# Editing a minibinder against a phosphoglycerate dehydrogenase-like enzyme

The surface of this phosphoglycerate dehydrogenase-like enzyme from Actinomycetes mixes oily side chains with charged ones. A 74-residue minibinder has to cover the former without cutting the latter off from water or a polar partner. Every structure and binding effect described here is predicted by computation, not measured.

Target sequence: MDSRRTADTGRKFSAGSPPVPTAGAGAGGTGNETVRERLGHASVATAPSARRPPDLVVLHAGEPPPGMDAVEKDPRVGSVRHATAAELPRALPGADALLVWDLFSDALTANWAFADRLRWVHAATAGVDHLMFEGLVDSGVVVTNSRGVFDQPMAEYVLGLVLCFAKDFPATVDLRRRRVWRHRETERIAGRHALVVGTGGIGRAVARQLRAVGMTVEGVGRVARDGDPDLGRVTASPDIHDALPRADYVILAAPLTDATRGLIDAAALGRMRATARLVNVGRGPLVVQDDLVEALRRGDLAGAALDVFETEPLPETSPLWDAPGVIVSPHMSGDAAGWRDELFRLFADNLDRFLDGREPRNVVDKRRGYVSGS

Starting binder: SAEELIDRILEALRRGSRSGDDWYDPFERLLDQGFSISSIFRRLMREAREQGDSPEFLDLIARAHLFDTDDEDW

Predicted complex (target, then binder):
């Protein structure tokens, strides 16, 4: 799950905040406290003389983040200490910030007592349940995560698939392999309508990109609304049959839940235009696969681009391999090169904000365990 | 056992399964046993490292977690 939402908040944290864990506690989420108050704009003010540049610890499993040279050379940064989990007890004392680059590590939980000056923890993961222990949750330490890293790459993948259908590129590749010189007309996407199922970060990024190339969009989500800045009209998912007949492209970018399993079944497919195409970059079980095969064979829709399946790898015996108008890809819509560089850039931007006393992006509500939605 | 369920997820990932029931079933069983999402992925990463899996496979595990984050606004 990749969402690139950020919250621009800052906060202060007094020096010497004691991290004295006494017992583990579950994470919980409550209201939207401003991170500005927690990142220690005021705690910077409690240093009565020259404020020392913050010390940073980078927790990793033997491979540091890309791009650390620039951080280590930044005069606003004090020390940069690299540590494995085993080295963390020696590295944490005096640290103002911790980058958890050892994905999913719970080493901070075990070493909380050593985090005597910590004001900020940045996780290189979207999920932060490994950090939501009682000591950290009850402290003033600001936690940020890396949600949203895959929003743009996945939106690009969807746009590519839409253009593959409109420009008939699969047929062109096949004709070239057969050495056939055949002119034919293709479709424009300007003025075409997309129904984007899933109104999270990926769905919003898709909507923005499709609109940028002249398409219109509307959304399907959990809660109906009008006037959404990216999606315009949002239809609640139980009412998806009302929206499907309007779409030239149906894009599935929703999570798998009890409410979304089988959302695209025979009845839903029957509501689509015969000229419409389905794109699934969400989860395989959003679509009833046997119903899709039958709908494609009947011509109830013009094609489907599927990156996800009920069974993966797609079995060699699956009728989807031969279904008319199908593009199959092997769950690769999020596999853009440089994704670790993108994780680092988000951290580096938050570090810059931390060093300047600005509000960071992706602040976790420590009682809820995730970034509060906008 | 938890160790057996972790091995099943790793085998599914090695086959290229990232959202099929052969990935989800052992994952859900671990959640039912009280493991957190991060704990499951930490075990996956540790076991993959111990088995000498490639850096590319470790990246696959990390990306699978990023794709599984719930989104309340869907």
């Amino acid at each position: 799950m990749d969402s690139r939402r950020t919250a621009d908040t800052g906060r202060k944290f007094s020096a010497g905040s004691p991290p004295v864990p006494t017992a583990g506690a579950g994470a919980g989420g409550t209201g939207n406290e401003t991170v500005r108050e927690r990142l220690g704009h005021a705690s910077v003010a409690t240093a009565p003389s020259a404020r020392r540049p913050p010390d940073l610890v980078v927790l990793h499993a033997g491979e540091p983040p890309p791009g650390m040279d620039a951080v280590e050379k930044d005069p606003r940064v004090g020390s940069v200490r690299h540590a494995t989990a085993a080295e963390l007890p020696r590295a944490l004392p005096g640290a103002d910030a911790l980058l958890v680059w050892d994905l999913f590590s719970d080493a901070l939980t075990a070493n909380w007592a050593f985090a005597d000056r910590l004001r900020w923890v940045h996780a290189a993961t979207a999920g932060v349940d490994h950090l939501m222990f009682e000591g950290l949750v009850d402290s003033g330490v600001v936690v940020t995560n890396s949600r949203g890293v895959f929003d743009q790459p996945m939106a690009e993948y969807v746009l590519g698939l839409v253009l593959c259908f409109a420009k008939d590129f699969p047929a062109t590749v096949d004709l070239r392999r057969r050495r056939v010189w055949r002119h034919r007309e293709t479709e424009r996407i300007a003025g075409r309508h997309a129904l984007v199922v899933g109104t999270g970060g990926i769905g919003r990024a898709v909507a923005r990109q499709l609109r940028a190339v002249g398409m219109t969009v509307e959304g399907v989500g959990r809660v109906a609304r009008d006037g959404d800045p990216d999606l315009g009209r949002v239809t609640a998912s139980p009412d998806i049959h009302d929206a499907l007949p309007r779409a030239d492209y149906v894009i599935l970018a929703a999570p798998l839940t009890d409410a979304t399993r089988g959302l695209i079944d025979a009845a839903a497919l029957g509501r689509m235009r015969a000229t419409a195409r389905l794109v699934n970059v969400g989860r395989g079980p959003l679509v009833v696969q046997d119903d899709l095969v039958e709908a494609l064979r009947r011509g109830d829709l013009a094609g489907a681009a599927l990156d996800v399946f009920e069974t993966e790898p797609l079995p060699e015996t699956s009728p989807l391999w031969d279904a008319p108008g199908v593009i199959v890809s092997p769950h690769m819509s999020g596999d853009a090169a440089g994704w670790r560089d993108e994780l680092f850039r988000l951290f580096a931007d938050n570090l810059d904000r931390f060093l300047d006393g600005r509000e960071p992006r992706n602040v976790v509500d420590k009682r809820r365990g995730y970034v509060s939605g906008s | 056992s938890a160790e057996e369920l972790i091995d099943r997820i790793l085998e599914a990932l090695r086959r290229g399964s990232r959202s099929g029931d052969d990935w989800y079933d052992p994952f859900e069983r671990l959640l039912d046993q009280g493991f957190s999402i991060s704990s499951i992925f930490r075990r996956l990463m540790r076991e993959a490292r111990e088995q000498g899996d490639s850096p590319e496979f470790l990246d696959l595990i990390a990306r699978a977690h990023l794709f599984d984050t719930d989104d309340e606004d869907w």

The starting binder has no reliable pose on the target. Each variant is made from the best design so far and compared with it. All changes are in the binder.

## E72K

This reverses a charge in helix 4, where E72 has no assignable contacts. The variant comes out behind in the prediction and is dropped. Its placement is also uncertain, so contacts offer no explanation.

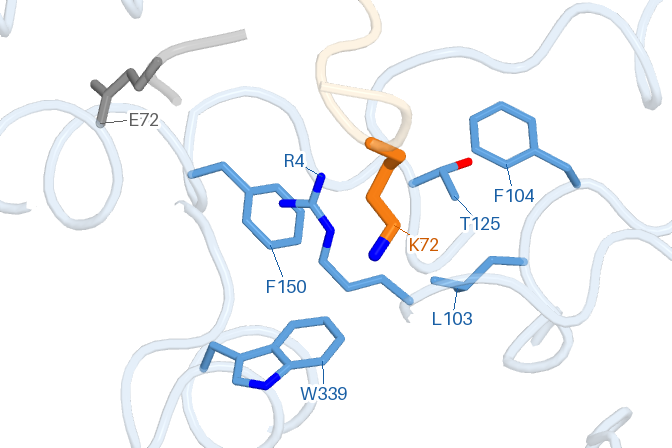
E72K near target F104, F150 and W339, with the old binder laid onto the new pose (old side chain gray, new orange, target blue). Each close-up shows one of several predicted models, with close polar atoms joined by dashes; a bond that most other predictions lack is treated as absent in the text.

## R15A, Y24F, F41M and D59P

These change one residue in each of helices 1 to 4, none with a known target partner. The result is a predicted loss, and the set is discarded. With no dependable pose, no single change can be blamed.

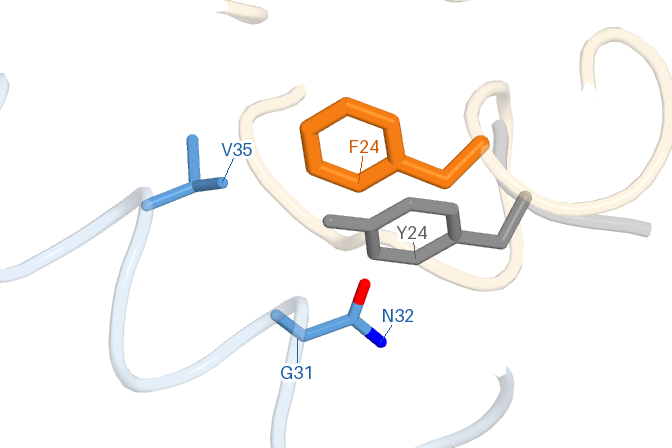
Y24F near target G31, N32 and V35, with the old binder laid onto the new pose.

## S36R

S36 is a loop residue with no established contact. The prediction is essentially level, so serine stays. R36 does lie against target D129 and hydrogen-bonds to its backbone, but apparently that is not enough to help.

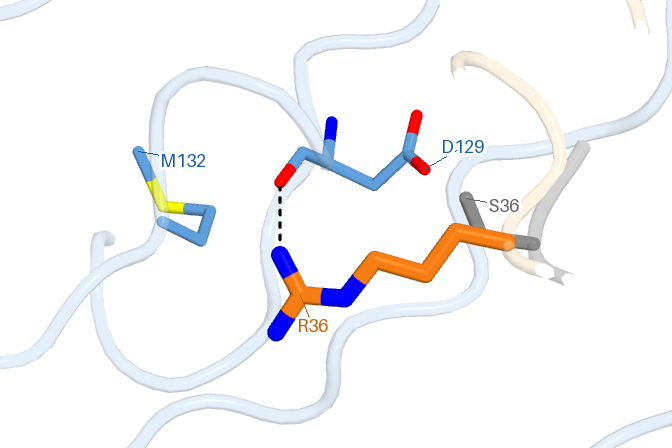
S36R with target D129 and M132.

## F41M

The helix 3 change now comes alone, again without known contacts for F41. It ends up behind in the prediction and is set aside. The pose remains unresolved, leaving the cause open.

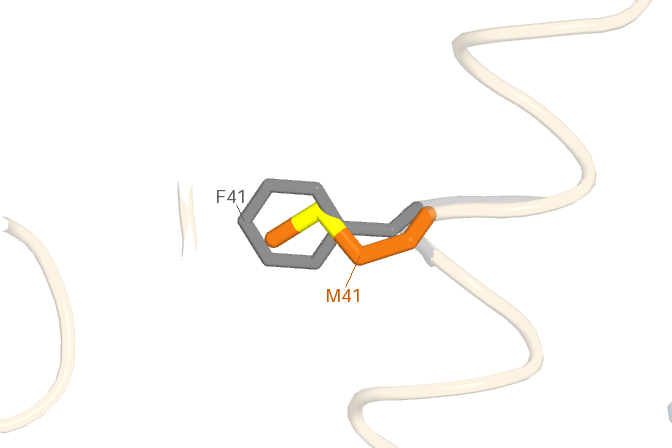
F41M with the old binder laid onto the new pose and no target residue close enough to draw.

## M45Y

M45, one turn further along helix 3, has no defined partner either. The modelled interface improves greatly, making this the best design so far. The binder now has a credible pose, with Y45 against target L103 and F104. A broad, rigid ring probably covers that hydrophobic patch better than flexible methionine.

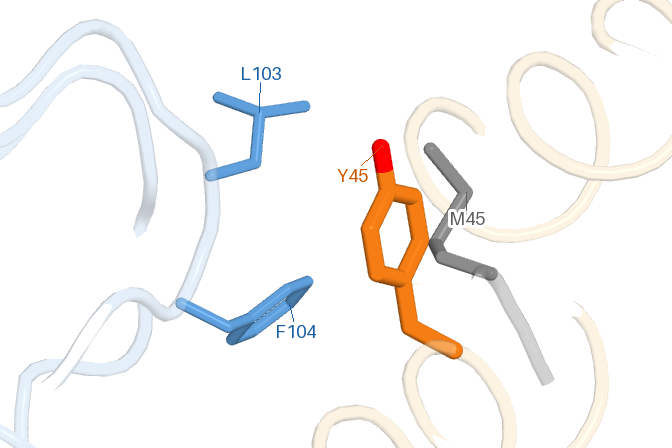
M45Y with target L103 and F104.

## E28Q, S38D, H65Y and L66F

E28 in helix 2 grazes target R261, and S38 in helix 3 rests on target G127. In helix 4, H65 contacts target F104, T125 and A126, hydrogen-bonding to the A126 backbone. L66 sits in a pocket formed by target T125, A126, S146, F150, W339 and L343.

The predicted loss is large, and none of these changes is kept. The pose is no longer trustworthy. Tyrosine may crowd the H65 site, or D38 may be repelled by target D129, but neither is tested alone.

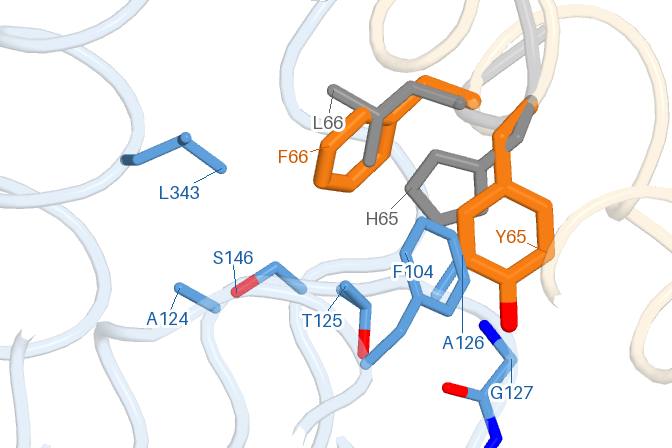
L66F and H65Y near target F104, T125, A126 and L343, with the variant laid onto the earlier design's pose.

## R63I

R63 in helix 4 lies against target F150 and W339 and forms a salt bridge with target D335. The modelled interface holds about steady, and arginine remains. I63 keeps the aromatic contacts without the bridge, suggesting that nonpolar contact is much of this position's job. Elsewhere, binder T69 gains a contact while S17 and L66 lose some.

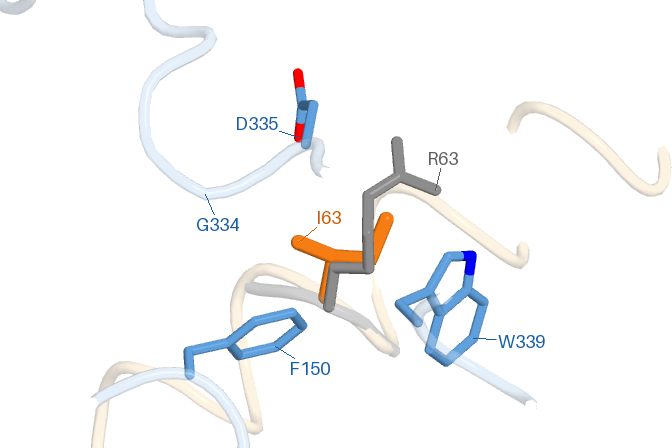
R63I with target F150, D335 and W339.

## E72Y

E72 makes no persistent target contact in the current pose. There is no clear predicted gain or loss, so the change is not adopted. Y72 reaches target P255, and binder S19, S36 and S39 gain hydrogen bonds, while L66 loses target A126. The contacts do not explain why these additions bring no advantage.

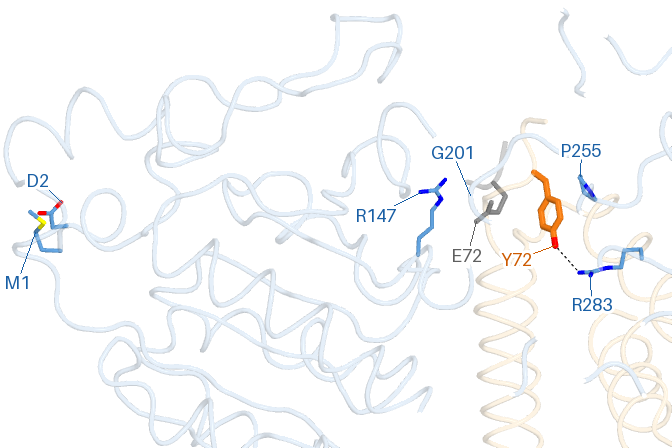
E72Y with target R147, P255 and R283.

## R42M

R42 in helix 3 touches target F104 and H130 and pairs with target D106. The prediction hardly moves, and R42 stays. Methionine retains F104 and H130 and adds target D129. Its nonpolar length, along with new hydrogen bonds elsewhere, may offset the missing salt bridge.

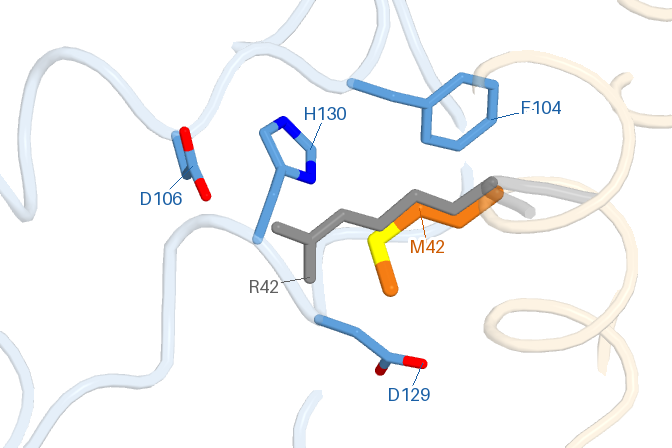
R42M with target F104, D106, D129 and H130.

## L66F

This time L66 changes alone, in its pocket beside target F150 and L343. The variant comes out ahead in the prediction and becomes the best design so far. F66 keeps the same neighbours except target W339, which binder A62 also loses. The larger ring plausibly fills the pocket more fully. The earlier combined loss therefore probably arose from the accompanying changes or their interplay.

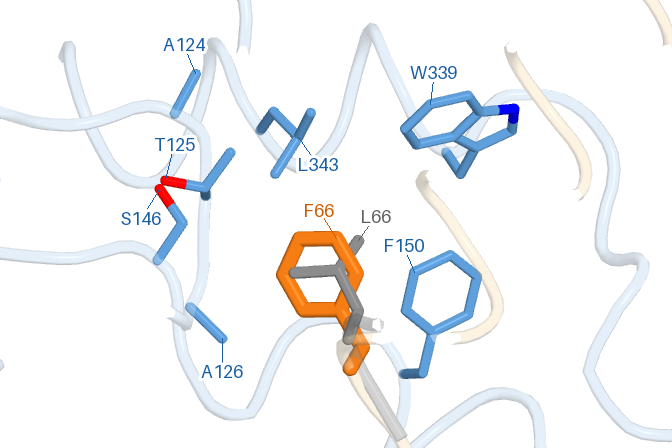
L66F with target T125, A126, F150, W339 and L343.

## Y24D, I37N, D71H and W74K

Y24 in helix 2 contacts target L256, R283 and P285. I37 in helix 3 has no lasting partner, and D71 in helix 4 only brushes target R147. The terminal W74 nestles among target residues including G198, R222, A254 and P255.

The modelled interface deteriorates sharply, and the set is rejected. No reliable pose survives. Replacing the well-enclosed tryptophan with a charged lysine is a likely cause, though this variant cannot isolate it.

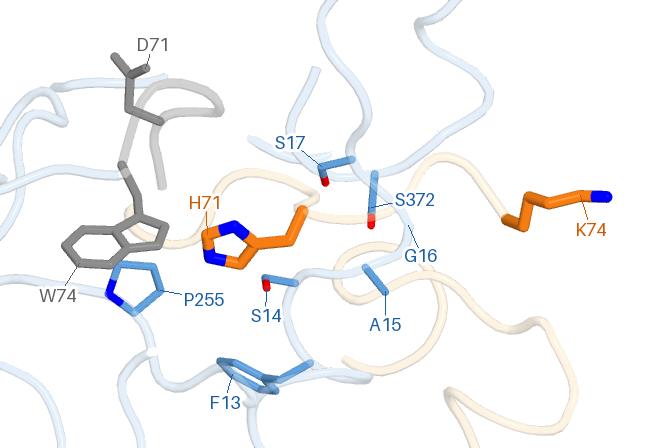
W74K and D71H near target F13, S14 and P255, with the variant laid onto the earlier design's pose.

## Y24D, F67I, D68Q and D70S

Y24 again starts against target L256, R283 and P285. In helix 4, F67 contacts target F150, M154, I202 and G334, D68 forms a salt bridge with target R283, and D70 skims target R147, G200 and G201.

Together they give a large predicted gain, and all enter the best design so far. The pose shifts. D24 takes over the bridge to R283, while Q68 stays against that arginine and I67 keeps its predecessor's partners. S70 hydrogen-bonds to target D151 and, backbone to backbone, to G201. Binder R18 and S19 also gain hydrogen bonds, although S17 loses one.

Removing an acid near D151 may relieve repulsion, and R283 may be better served from position 24. The credit belongs to the set, but Y24D is evidently tolerable in this company.

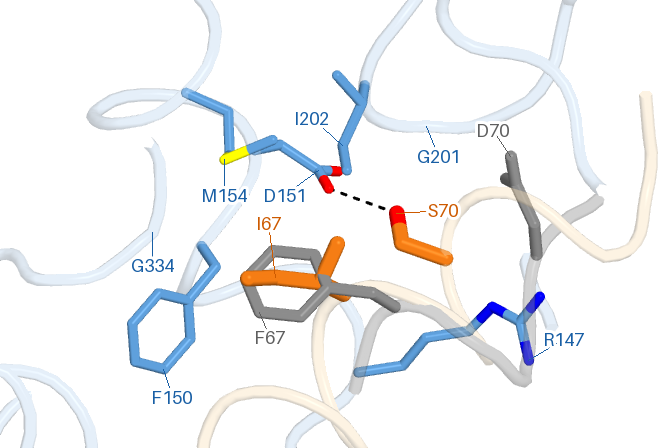
F67I and D70S with target F150, D151, M154, G201 and I202.

## R18V, E28R, A62I and H65P

Loop residue R18 bridges to target D335 and hydrogen-bonds with target R283, E312 and H331. E28 pairs with target R261, though it also lies near the like-charged D258. A62 in helix 4 now touches target W339 again, and H65 hydrogen-bonds to the target backbone at A126 and G127.

This variant falls far behind in the prediction and is abandoned. Its placement becomes uncertain. Lost salt bridges, crowding at 62 and a helix-disrupting proline could each contribute.

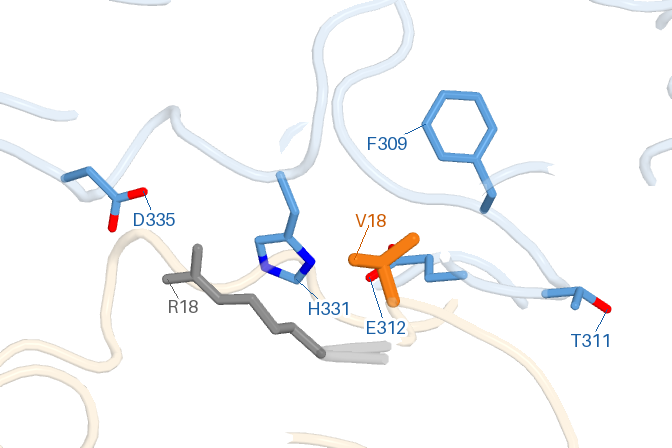
R18V near target E312, H331 and D335, with the variant laid onto the earlier design's pose.

## R49E

R49 in helix 3 forms a salt bridge with target D102. Reversing its charge brings a large predicted loss, so arginine is retained. The binder no longer has a dependable pose, most likely because an attraction to D102 has become a repulsion.

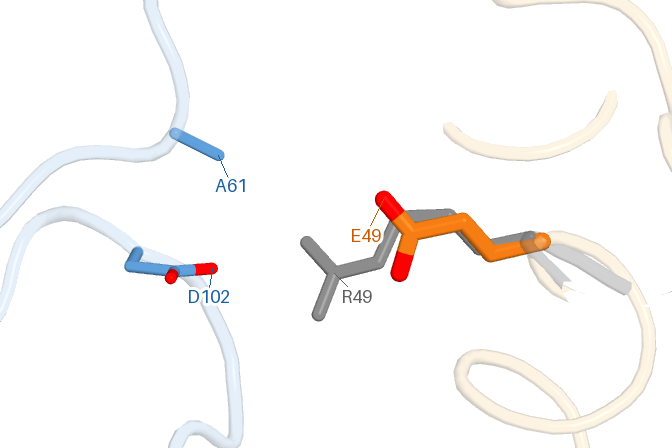
R49E near target A61 and D102, with the variant laid onto the earlier design's pose.

## The best design overall

The best design carries Y24D, M45Y, L66F, F67I, D68Q and D70S. It comes out far ahead of the start in the prediction, with a confidently modelled interface.

Final binder: SAEELIDRILEALRRGSRSGDDWDDPFERLLDQGFSISSIFRRLYREAREQGDSPEFLDLIARAHFIQTSDEDW

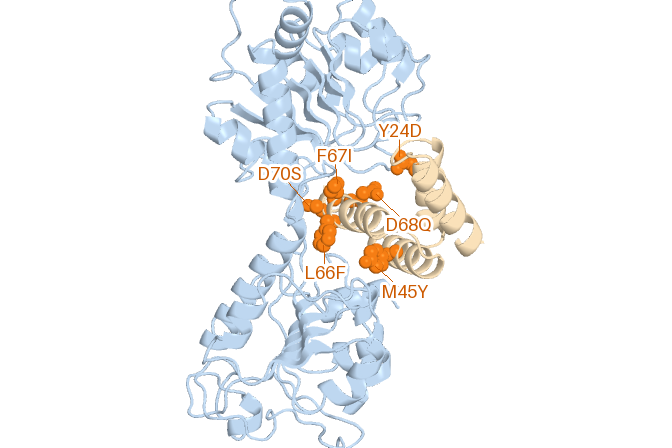
The final complex, with the target pale blue, the binder pale orange and the side chains that differ from the start as orange spheres.

## What this target wants from a binder

The predictions favor aromatic side chains at binder position 45, against target L103 and F104, and at 66, in the pocket by target F150 and L343. They also favor a positive charge at 49, facing target D102. Single changes support each of these.

On evidence from combined changes, they favor an acid at 24 for target R283, a hydrophobe at 67, a neutral polar residue at 68 and a small hydrogen-bonding residue at 70 near target D151. Binder R18, E28, H65 and W74 look worth preserving, though none was changed alone. Positions 42 and 63 accept either arginine or the nonpolar replacement tried.

The models argue against placing an acid opposite target D102 and, less directly, against proline at 65 or lysine at 74. Extra contacts alone, as with R36 and Y72, bring no clear predicted gain.